Side-chain replacements in an antibody Fv against a DUF1579 protein

A glutamate on a β-strand, cradled by the backbone of an antibody loop, distinguished the modelled binding site on the DUF1579 domain-containing protein from Methylobacterium. Every structure and outcome described here came from computational prediction, and none from an assay.

Target sequence: MSSIRERLQGRWRITETGTWDSDDLDLVEPAFIAFEPNGAGEFRFVAVVAGLDCAYSQTDVGFRFQGSDEGDEVFGEGWAEADGADTIHGEIAFWNGDETTFKARRWPRS

Starting Fv: VH: QITLKESGPTLVKPTQTLTLTCSFSGFSLADHGVVSGWIRQPPGKALEWLALIRGLGLESHTTSLKTRLTISKDTSKNQVVLTMTNMDPVDTATYYCARRAPGVDNDQYYFDIWGQGTTVTVSS VL: ELVLTQPPSVSAAPGQKVTISCSGSSSNIGKYGVSWYQQLPGTAPKLLIYDNNKRPSGIPDRFSGSKSGTSATLGITGLQTGDEADYYCGTSDDNLSDVVFGGGTELTVL

Co-folded model of the target and the binder:
């Protein structure tokens, strides 16, 4: 059967967050988080763009991130786990204490 | 059954550094969603949050004590450690470790499991 | 000054209802969820309510929570002598810290 690494890899459309209203999630582009086979990744929501450095447990992916919010440096950590075959949930926490939960659905490229 | 247990000295002298350890049983700190924190309570007074640490080591500290606090974790030992420098008699309190459950639909900062607490007295 | 204000004490007879208020501001209760903790004499705090009105498993439904604007309320019905304790509200604050507690309320059952 697939490992948690295999199950979580790919691109995921962020559909809601606990802190930001859904209205502005897609301010710049459709919000997403992506986990790559080599342990890299990225997320984008609102005006935030970040690269990920991922670590996998038996049940989840944890990640450190660094990026920008309209030119300002942002960094922090987060995690995600599967809710089933096509959904994940997790948290993103910023260095300044801001944080949010999120939910996402599988979003294949094509 | 999940339990948390604080350990460390019960008596320290002013200016010394306090180190407290929280040992987790029945749950693994290798899970990246777990947030661990420390709260203290001076005798007869209210709860005061001190610090928390997230799955990959991101720390947060109460502003007034930020320069005196360090929090770390060792997932191989299933432990979280609080270090507080330059202790003073006003820091006499019961110190609790606590867990915030892995965040699913809860973006709330709450603590669902607490240790029994350890009383630290700071005297000359 | 405390960020979250609770009455120092409340009292009621067994079988009656009591409410405990927690007053904050738009930077805390007005924005974030509220939790409530019970601290029986000589013991550690115990979570009663999270996310404003939800009960963990094992907490009887005579404990309830609500939030309106920048204030939160803990309700206890069917009051028992075993409910004598200190009660704390907790939340987050944009300007201060990830976790703030109220000053606590001592409940006496007469």
């Amino acid at each position: 059967m697939s490992s948690i690494r295999e199950r979580l890899q790919g691109r995921w459309r962020i559909t809601e967050t606990g802190t930001w209203d859904s209205d502005d999630l897609d301010l710049v582009e459709p919000a997403f988080i992506a986990f790559e086979p080599n342990g890299a990744g990225e997320f984008r929501f609102v005006a935030v763009v970040a690269g990920l450095d991922c670590a996998y447990s038996q049940t989840d992916v944890g990640f450190r991130f660094q990026g920008s919010d309209e030119g300002d440096e942002v960094f922090g950590e987060g995690w995600a786990e599967a809710d089933g075959a096509d959904t994940i949930h997790g948290e993103i926490a910023f260095w300044n204490g801001d944080e949010t939960t999120f939910k996402a659905r599988r979003w294949p490229r094509s | 059954q999940i339990t948390l247990k604080e350990s460390g000295p019960t008596l320290v002298k002013p200016t010394q550094t306090l180190t407290l350890t929280c040992s987790f049983s029945g749950f693994s700190l290798a899970d990246h969603g777990v947030v661990s924190g420390w709260i203290r309570q001076p005798p007869g007074k209210a709860l005061e949050w001190l610090a928390l640490i997230r799955g990959l080591g991101l720390e947060s500290h109460t502003t007034s004590l930020k320069t005196r606090l360090t929090i770390s974790k060792d997932t191989s030992k299933n432990q979280v450690v609080l270090t507080m420098t330059n202790m003073d008699p006003v820091d006499t309190a019961t110190y609790y470790c606590a867990r915030r459950a892995p965040g699913v639909d809860n973006d709330q900062y709450y603590f669902d499991i607490w240790g029994q607490g350890t009383t630290v007295t700071v005297s000359s | 000054e405390l960020v979250l204000t609770q009455p120092p004490s409340v009292s009621a007879a067994p079988g009656q209802k009591v409410t405990i208020s927690c007053s904050g501001s738009s930077s805390n209760i007005g924005k974030y969820g509220v939790s409530w903790y019970q601290q029986l004499p000589g013991t550690a705090p115990k979570l009663l309510i999270y996310d404003n009105n939800k009960r963990p498993s094992g907490i009887p439904d005579r404990f309830s929570g609500s939030k309106s604007g920048t204030s939160a309320t803990l309700g206890i019905t069917g009051l028992q002598t075993g409910d004598e304790a200190d009660y704390y509200c907790g939340t987050s604050d944009d300007n201060l810290s990830d976790v703030v507690f109220g000053g606590g309320t001592e409940l006496t059952v007469l």

HC and LC mark the binder's heavy and light chains, and residues without either label belong to the target. Numbering is sequential along each chain. Each candidate was made from, and compared with, the best design so far, called the reference.

1. HC leucine 56 was changed to tryptophan and HC arginine 100 to lysine. The leucine had rested against Gly62, Phe63, Arg64 and Glu77, while the arginine had formed salt bridges with Glu91 and Glu99. Carrying both replacements, the binder formed a far weaker predicted interaction than the reference. No reliable pose emerged, leaving the bulky indole and the shorter lysine as possible causes.

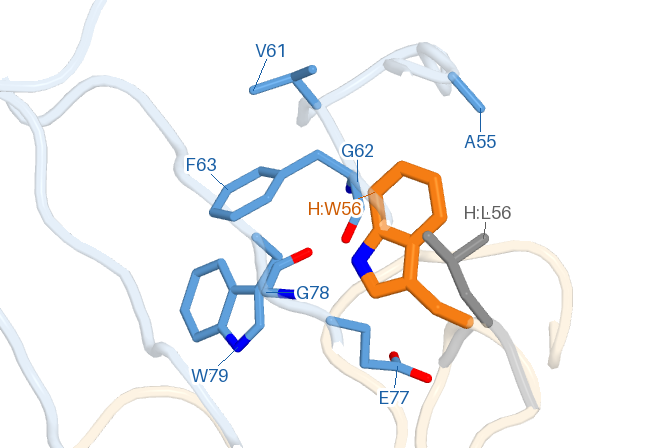
HC leucine 56 to tryptophan, overlaid on the reference pose near Gly62, Phe63 and Glu77, with the old side chain gray, the new one orange and target residues blue. In every panel, a dashed line is a polar contact in that particular model; the discussion ignores those that don't recur across predictions.

2. HC histidine 32, in CDR-H1, was changed to tyrosine. The histidine had touched Ala55 and Ser57 and hydrogen-bonded to Asp60 and the Gly62 backbone. This replacement probably impaired binding severely, according to the prediction. The candidate could not be placed with confidence; in this background, the larger ring may not have compensated for the imidazole's hydrogen bonds.

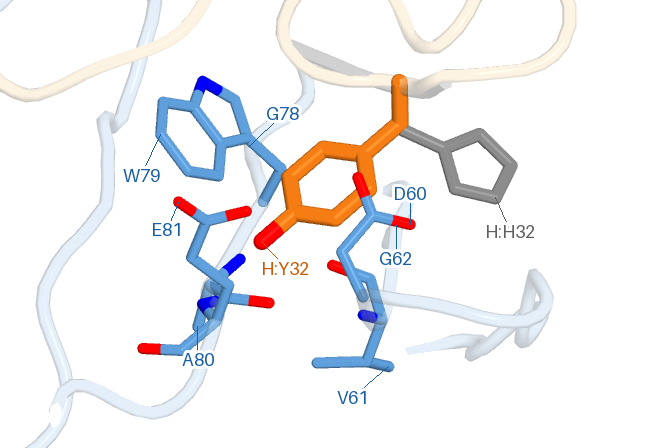
HC histidine 32 to tyrosine, overlaid on the reference pose near Asp60, Gly62 and Trp79.

3. LC serine 92, in CDR-L3, was changed to arginine. The serine had made no lasting contact with the target. Relative to the reference, predicted affinity was greatly raised, and this candidate became the reference. The arginine formed salt bridges with Asp98 and Glu99 and a hydrogen bond to the Gly97 backbone. Meanwhile, Glu91 lost its bridge to HC Arg100 and bonded to the HC Gly103 backbone. A long, positive side chain apparently reached an acidic patch that serine could not.

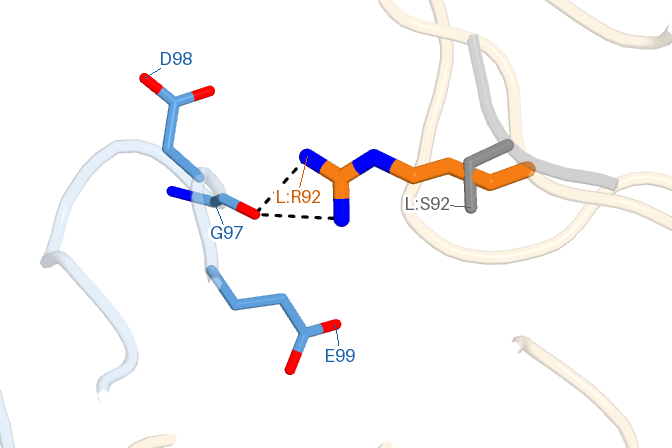
LC serine 92 to arginine, beside Gly97, Asp98 and Glu99.

4. HC leucine 56 was changed to proline and HC valine 104 to asparagine. Besides its packing, the leucine had made backbone hydrogen bonds to Arg64 and Glu77; the valine had only grazed Thr101 and Lys103. With this pair, the modelled interaction was much weaker than that of the reference. No dependable structure resulted. Proline lacks an amide hydrogen and may have disrupted the bonding of CDR-H2, although the asparagine could also have contributed.

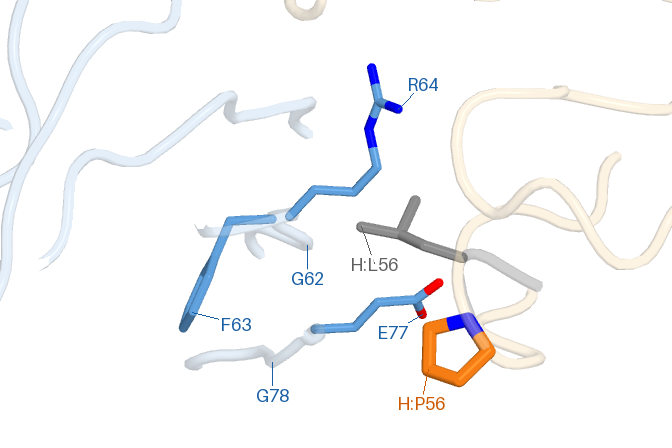
HC leucine 56 to proline, beside Phe63, Arg64 and Glu77.

5. HC histidine 32 was changed to tyrosine and HC proline 102 to valine. The histidine had lain against Ala55, Tyr56, Ser57, Asp60 and Gly62, while the proline had brushed Trp79 and Glu91. Together the replacements probably improved binding, as computed, and both were carried forward. The tyrosine added contact with Val61, and the valine packed against Glu91 and Thr101. Glu91 regained its bridge to HC Arg100 and exchanged its hydrogen bond with HC Gly103 for one with HC Tyr109. Given candidate 2, the tyrosine's effect seemed to depend on HC Val102, LC Arg92 or both.

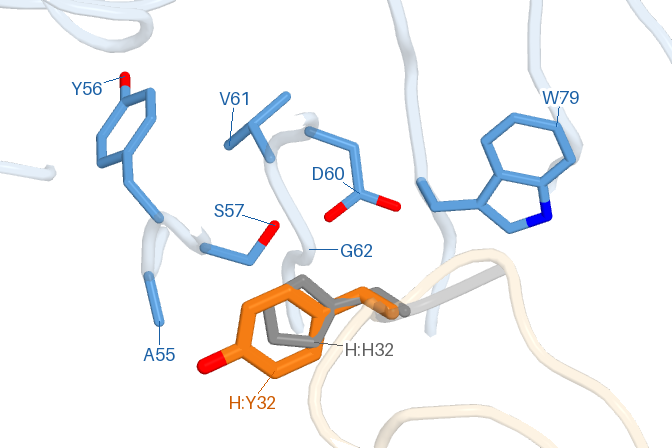
HC histidine 32 to tyrosine, beside Ala55, Tyr56, Ser57, Asp60 and Val61.

6. HC tyrosine 32 was changed to alanine and HC arginine 54 to asparagine. The tyrosine had covered Ala55 to Ser57 and Asp60 to Gly62; the arginine had touched Ala93 and paired with Glu99. Compared with the reference, expected affinity was sharply lowered. The pose was uncertain, but removing both a broad ring and a complementary charge plausibly loosened separate parts of the interface.

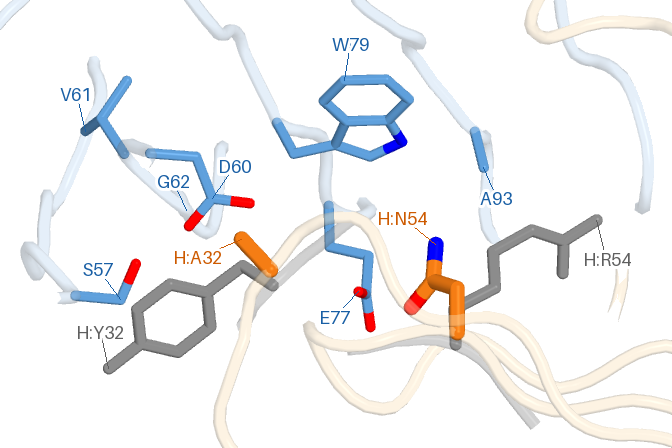
HC tyrosine 32 to alanine and HC arginine 54 to asparagine, overlaid on the reference pose near Asp60, Glu77 and Ala93.

7. HC glycine 55, whose backbone had hydrogen-bonded to Glu77, was changed to alanine. Carrying this replacement, the binder formed a far weaker computed interaction than the reference. The bond survived, and HC Arg54 and HC Asp107 gained contacts, but HC Leu56 lost touch with Gly62. These shifts hardly explained so large a loss. CDR-H2 may have needed a backbone conformation that glycine adopts more easily.

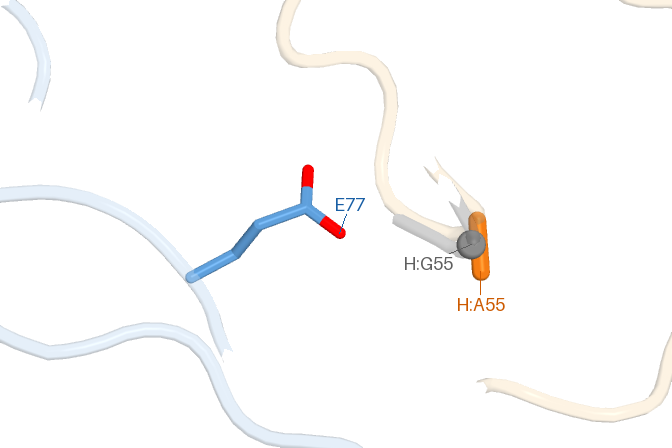
HC glycine 55 to alanine, beside Glu77.

8. HC aspartate 31 was changed to glycine and HC tyrosine 32 to arginine. The aspartate had hydrogen-bonded to Ser57 and Thr59, close to the like charge of Asp60, and the tyrosine had spanned that loop and its flanking strands. The prediction was that this pair probably impaired binding greatly. The glycine merely skimmed Asp60, while the arginine bonded to the Ala55 backbone but did not cover Tyr56 or Ser57. Lost hydrogen bonds and aromatic packing may have outweighed any relief of repulsion.

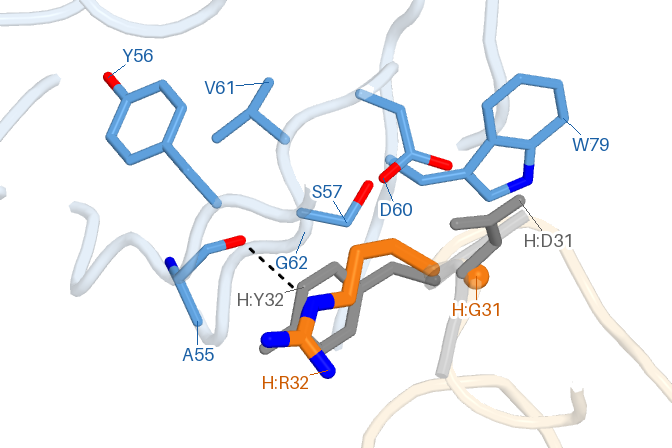
HC aspartate 31 to glycine and HC tyrosine 32 to arginine, beside Ala55, Ser57 and Asp60.

9. HC valine 35 was changed to arginine and HC leucine 56 to alanine. The valine, in CDR-H1, had scarcely reached Glu91; the leucine had covered Gly62 to Arg64 and Glu77. Relative to the reference, modelled affinity was greatly lowered. The arginine made a salt bridge with Glu91, but the alanine retained only Glu77 as a partner. The new bridge perhaps failed to repay the lost packing, or the arginine brought a cost of its own.

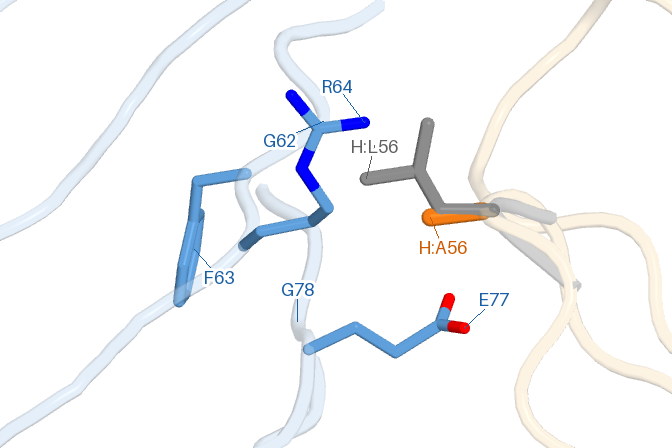
HC leucine 56 to alanine, beside Gly62, Phe63, Arg64 and Glu77.

10. In CDR-H3, HC glycine 103 was changed to valine and HC tyrosine 109 to arginine. The glycine had lacked a consistent partner, whereas the tyrosine had hydrogen-bonded to Glu91 and leaned on Glu99. Carrying both, the binder formed a stronger predicted interaction than the reference and took its place. The arginine bridged both glutamates, the valine lightly touched Thr101, and HC Val104 and HC Asp107 gained hydrogen bonds to that threonine. Better charge matching and a better seated loop were both plausible, since neither replacement was tested alone.

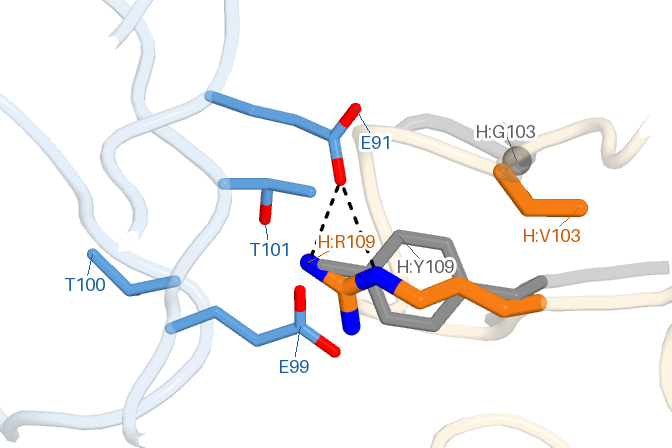
HC glycine 103 to valine and HC tyrosine 109 to arginine, beside Glu91, Glu99 and Thr101.

11. HC aspartate 31 was changed to glutamate and HC arginine 109 back to tyrosine. The aspartate had bonded to Ser57 and Thr59, and the arginine to Glu91 and Glu99. These replacements probably impaired binding severely, judging by the computation. No trustworthy pose was found. Removing a positive charge from the acidic patch may have hurt, as may lengthening an acid near Asp60.

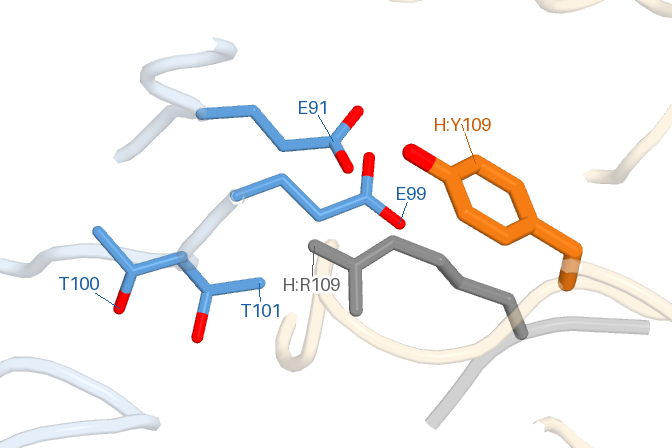
HC arginine 109 to tyrosine, overlaid on the reference pose near Glu91 and Glu99.

12. HC arginine 100, which had bridged from CDR-H3 to Glu91 and Glu99, was changed to threonine. Against the reference, computed affinity was steeply lowered. The threonine made no persistent contact, and HC Arg109 stopped packing against Glu99. Although HC Arg54 picked up a bridge to Glu91, the surrounding arginines apparently could not make up for the reach and charge lost here.

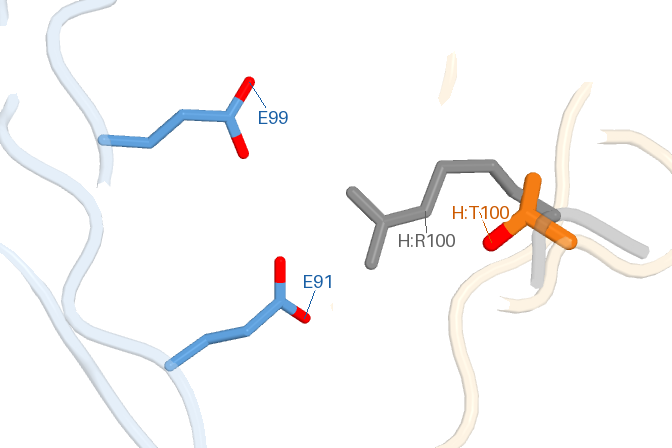
HC arginine 100 to threonine, beside Glu91 and Glu99.

13. HC valine 104 was changed to methionine. The valine had sat against His89, Thr101 and Lys103, with its backbone bonded to Thr101. Carrying methionine, the binder formed a predicted interaction that roughly matched that of the reference, so valine was retained. The methionine kept the backbone bond and reached Trp79 and Gly90 but left Lys103, seemingly an even exchange.

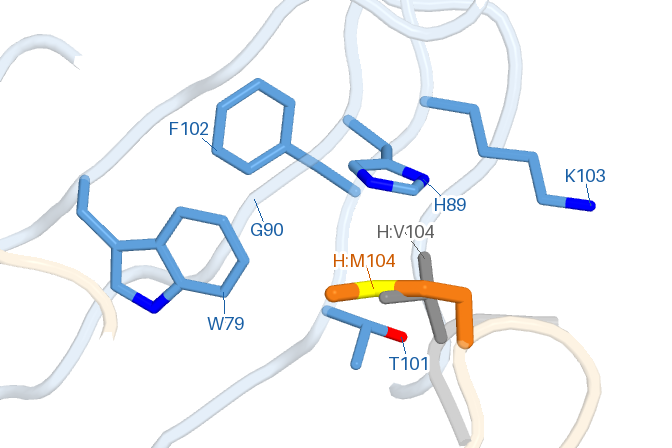
HC valine 104 to methionine, beside Trp79, His89, Thr101 and Lys103.

14. HC tyrosine 32 was changed to glutamate and HC valine 104 to leucine. The tyrosine had covered the surface around Asp60, and the valine had touched His89, Thr101 and Lys103. As modelled, the pair probably impaired binding greatly, and the pose remained unresolved. Trading a ring for a negative charge beside Asp60 seemed the likelier cause, though the leucine's share was unknown.

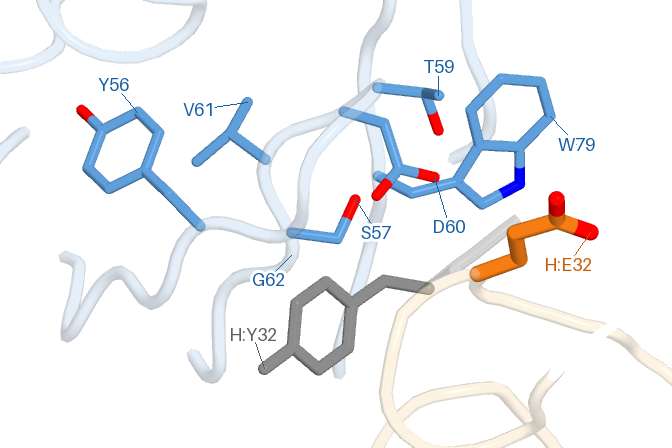
HC tyrosine 32 to glutamate, overlaid on the reference pose near Ser57, Asp60 and Val61.

The best design overall was candidate 10, which was predicted to bind far better than the start, with a confidently modelled interface. It carried LC Arg92, HC Tyr32, HC Val102, HC Val103 and HC Arg109.

Final Fv: VH: QITLKESGPTLVKPTQTLTLTCSFSGFSLADYGVVSGWIRQPPGKALEWLALIRGLGLESHTTSLKTRLTISKDTSKNQVVLTMTNMDPVDTATYYCARRAVVVDNDQRYFDIWGQGTTVTVSS VL: ELVLTQPPSVSAAPGQKVTISCSGSSSNIGKYGVSWYQQLPGTAPKLLIYDNNKRPSGIPDRFSGSKSGTSATLGITGLQTGDEADYYCGTRDDNLSDVVFGGGTELTVL

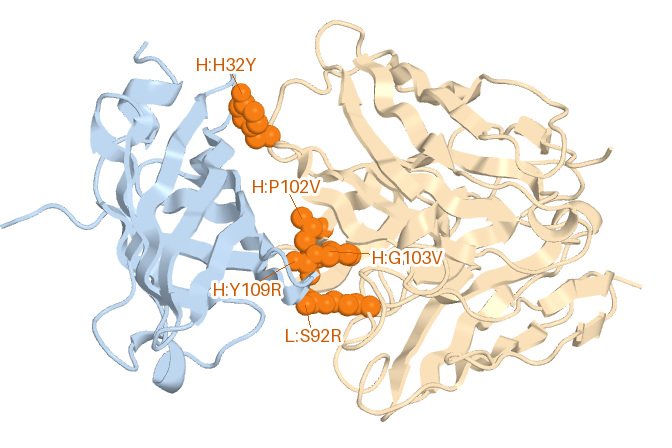
The final complex, with the target pale blue, the binder pale orange and the side chains that differ from the start as orange spheres.

The predictions favored arginines around Glu91 and Glu99. Single replacements supported HC Arg100 and LC Arg92, although the latter finally held the Glu99 backbone in place of its earlier salt bridges. Support for HC Arg54 and HC Arg109 came only from paired replacements. Around Glu77, the favored arrangement was a hydrogen-bonded CDR-H2 backbone, with glycine at HC 55 and a medium-sized aliphatic leucine at HC 56. Near Asp60, it was hydrogen bonding from HC Asp31 and a ring at HC 32, where tyrosine succeeded only alongside HC Val102 and LC Arg92. HC 104 accepted either valine or methionine against His89 and Thr101. The features to avoid, on these predictions, were lost arginines at the acidic patch, even a methyl group at HC 55 and, less certainly, departures from leucine at HC 56 or from a ring at HC 32.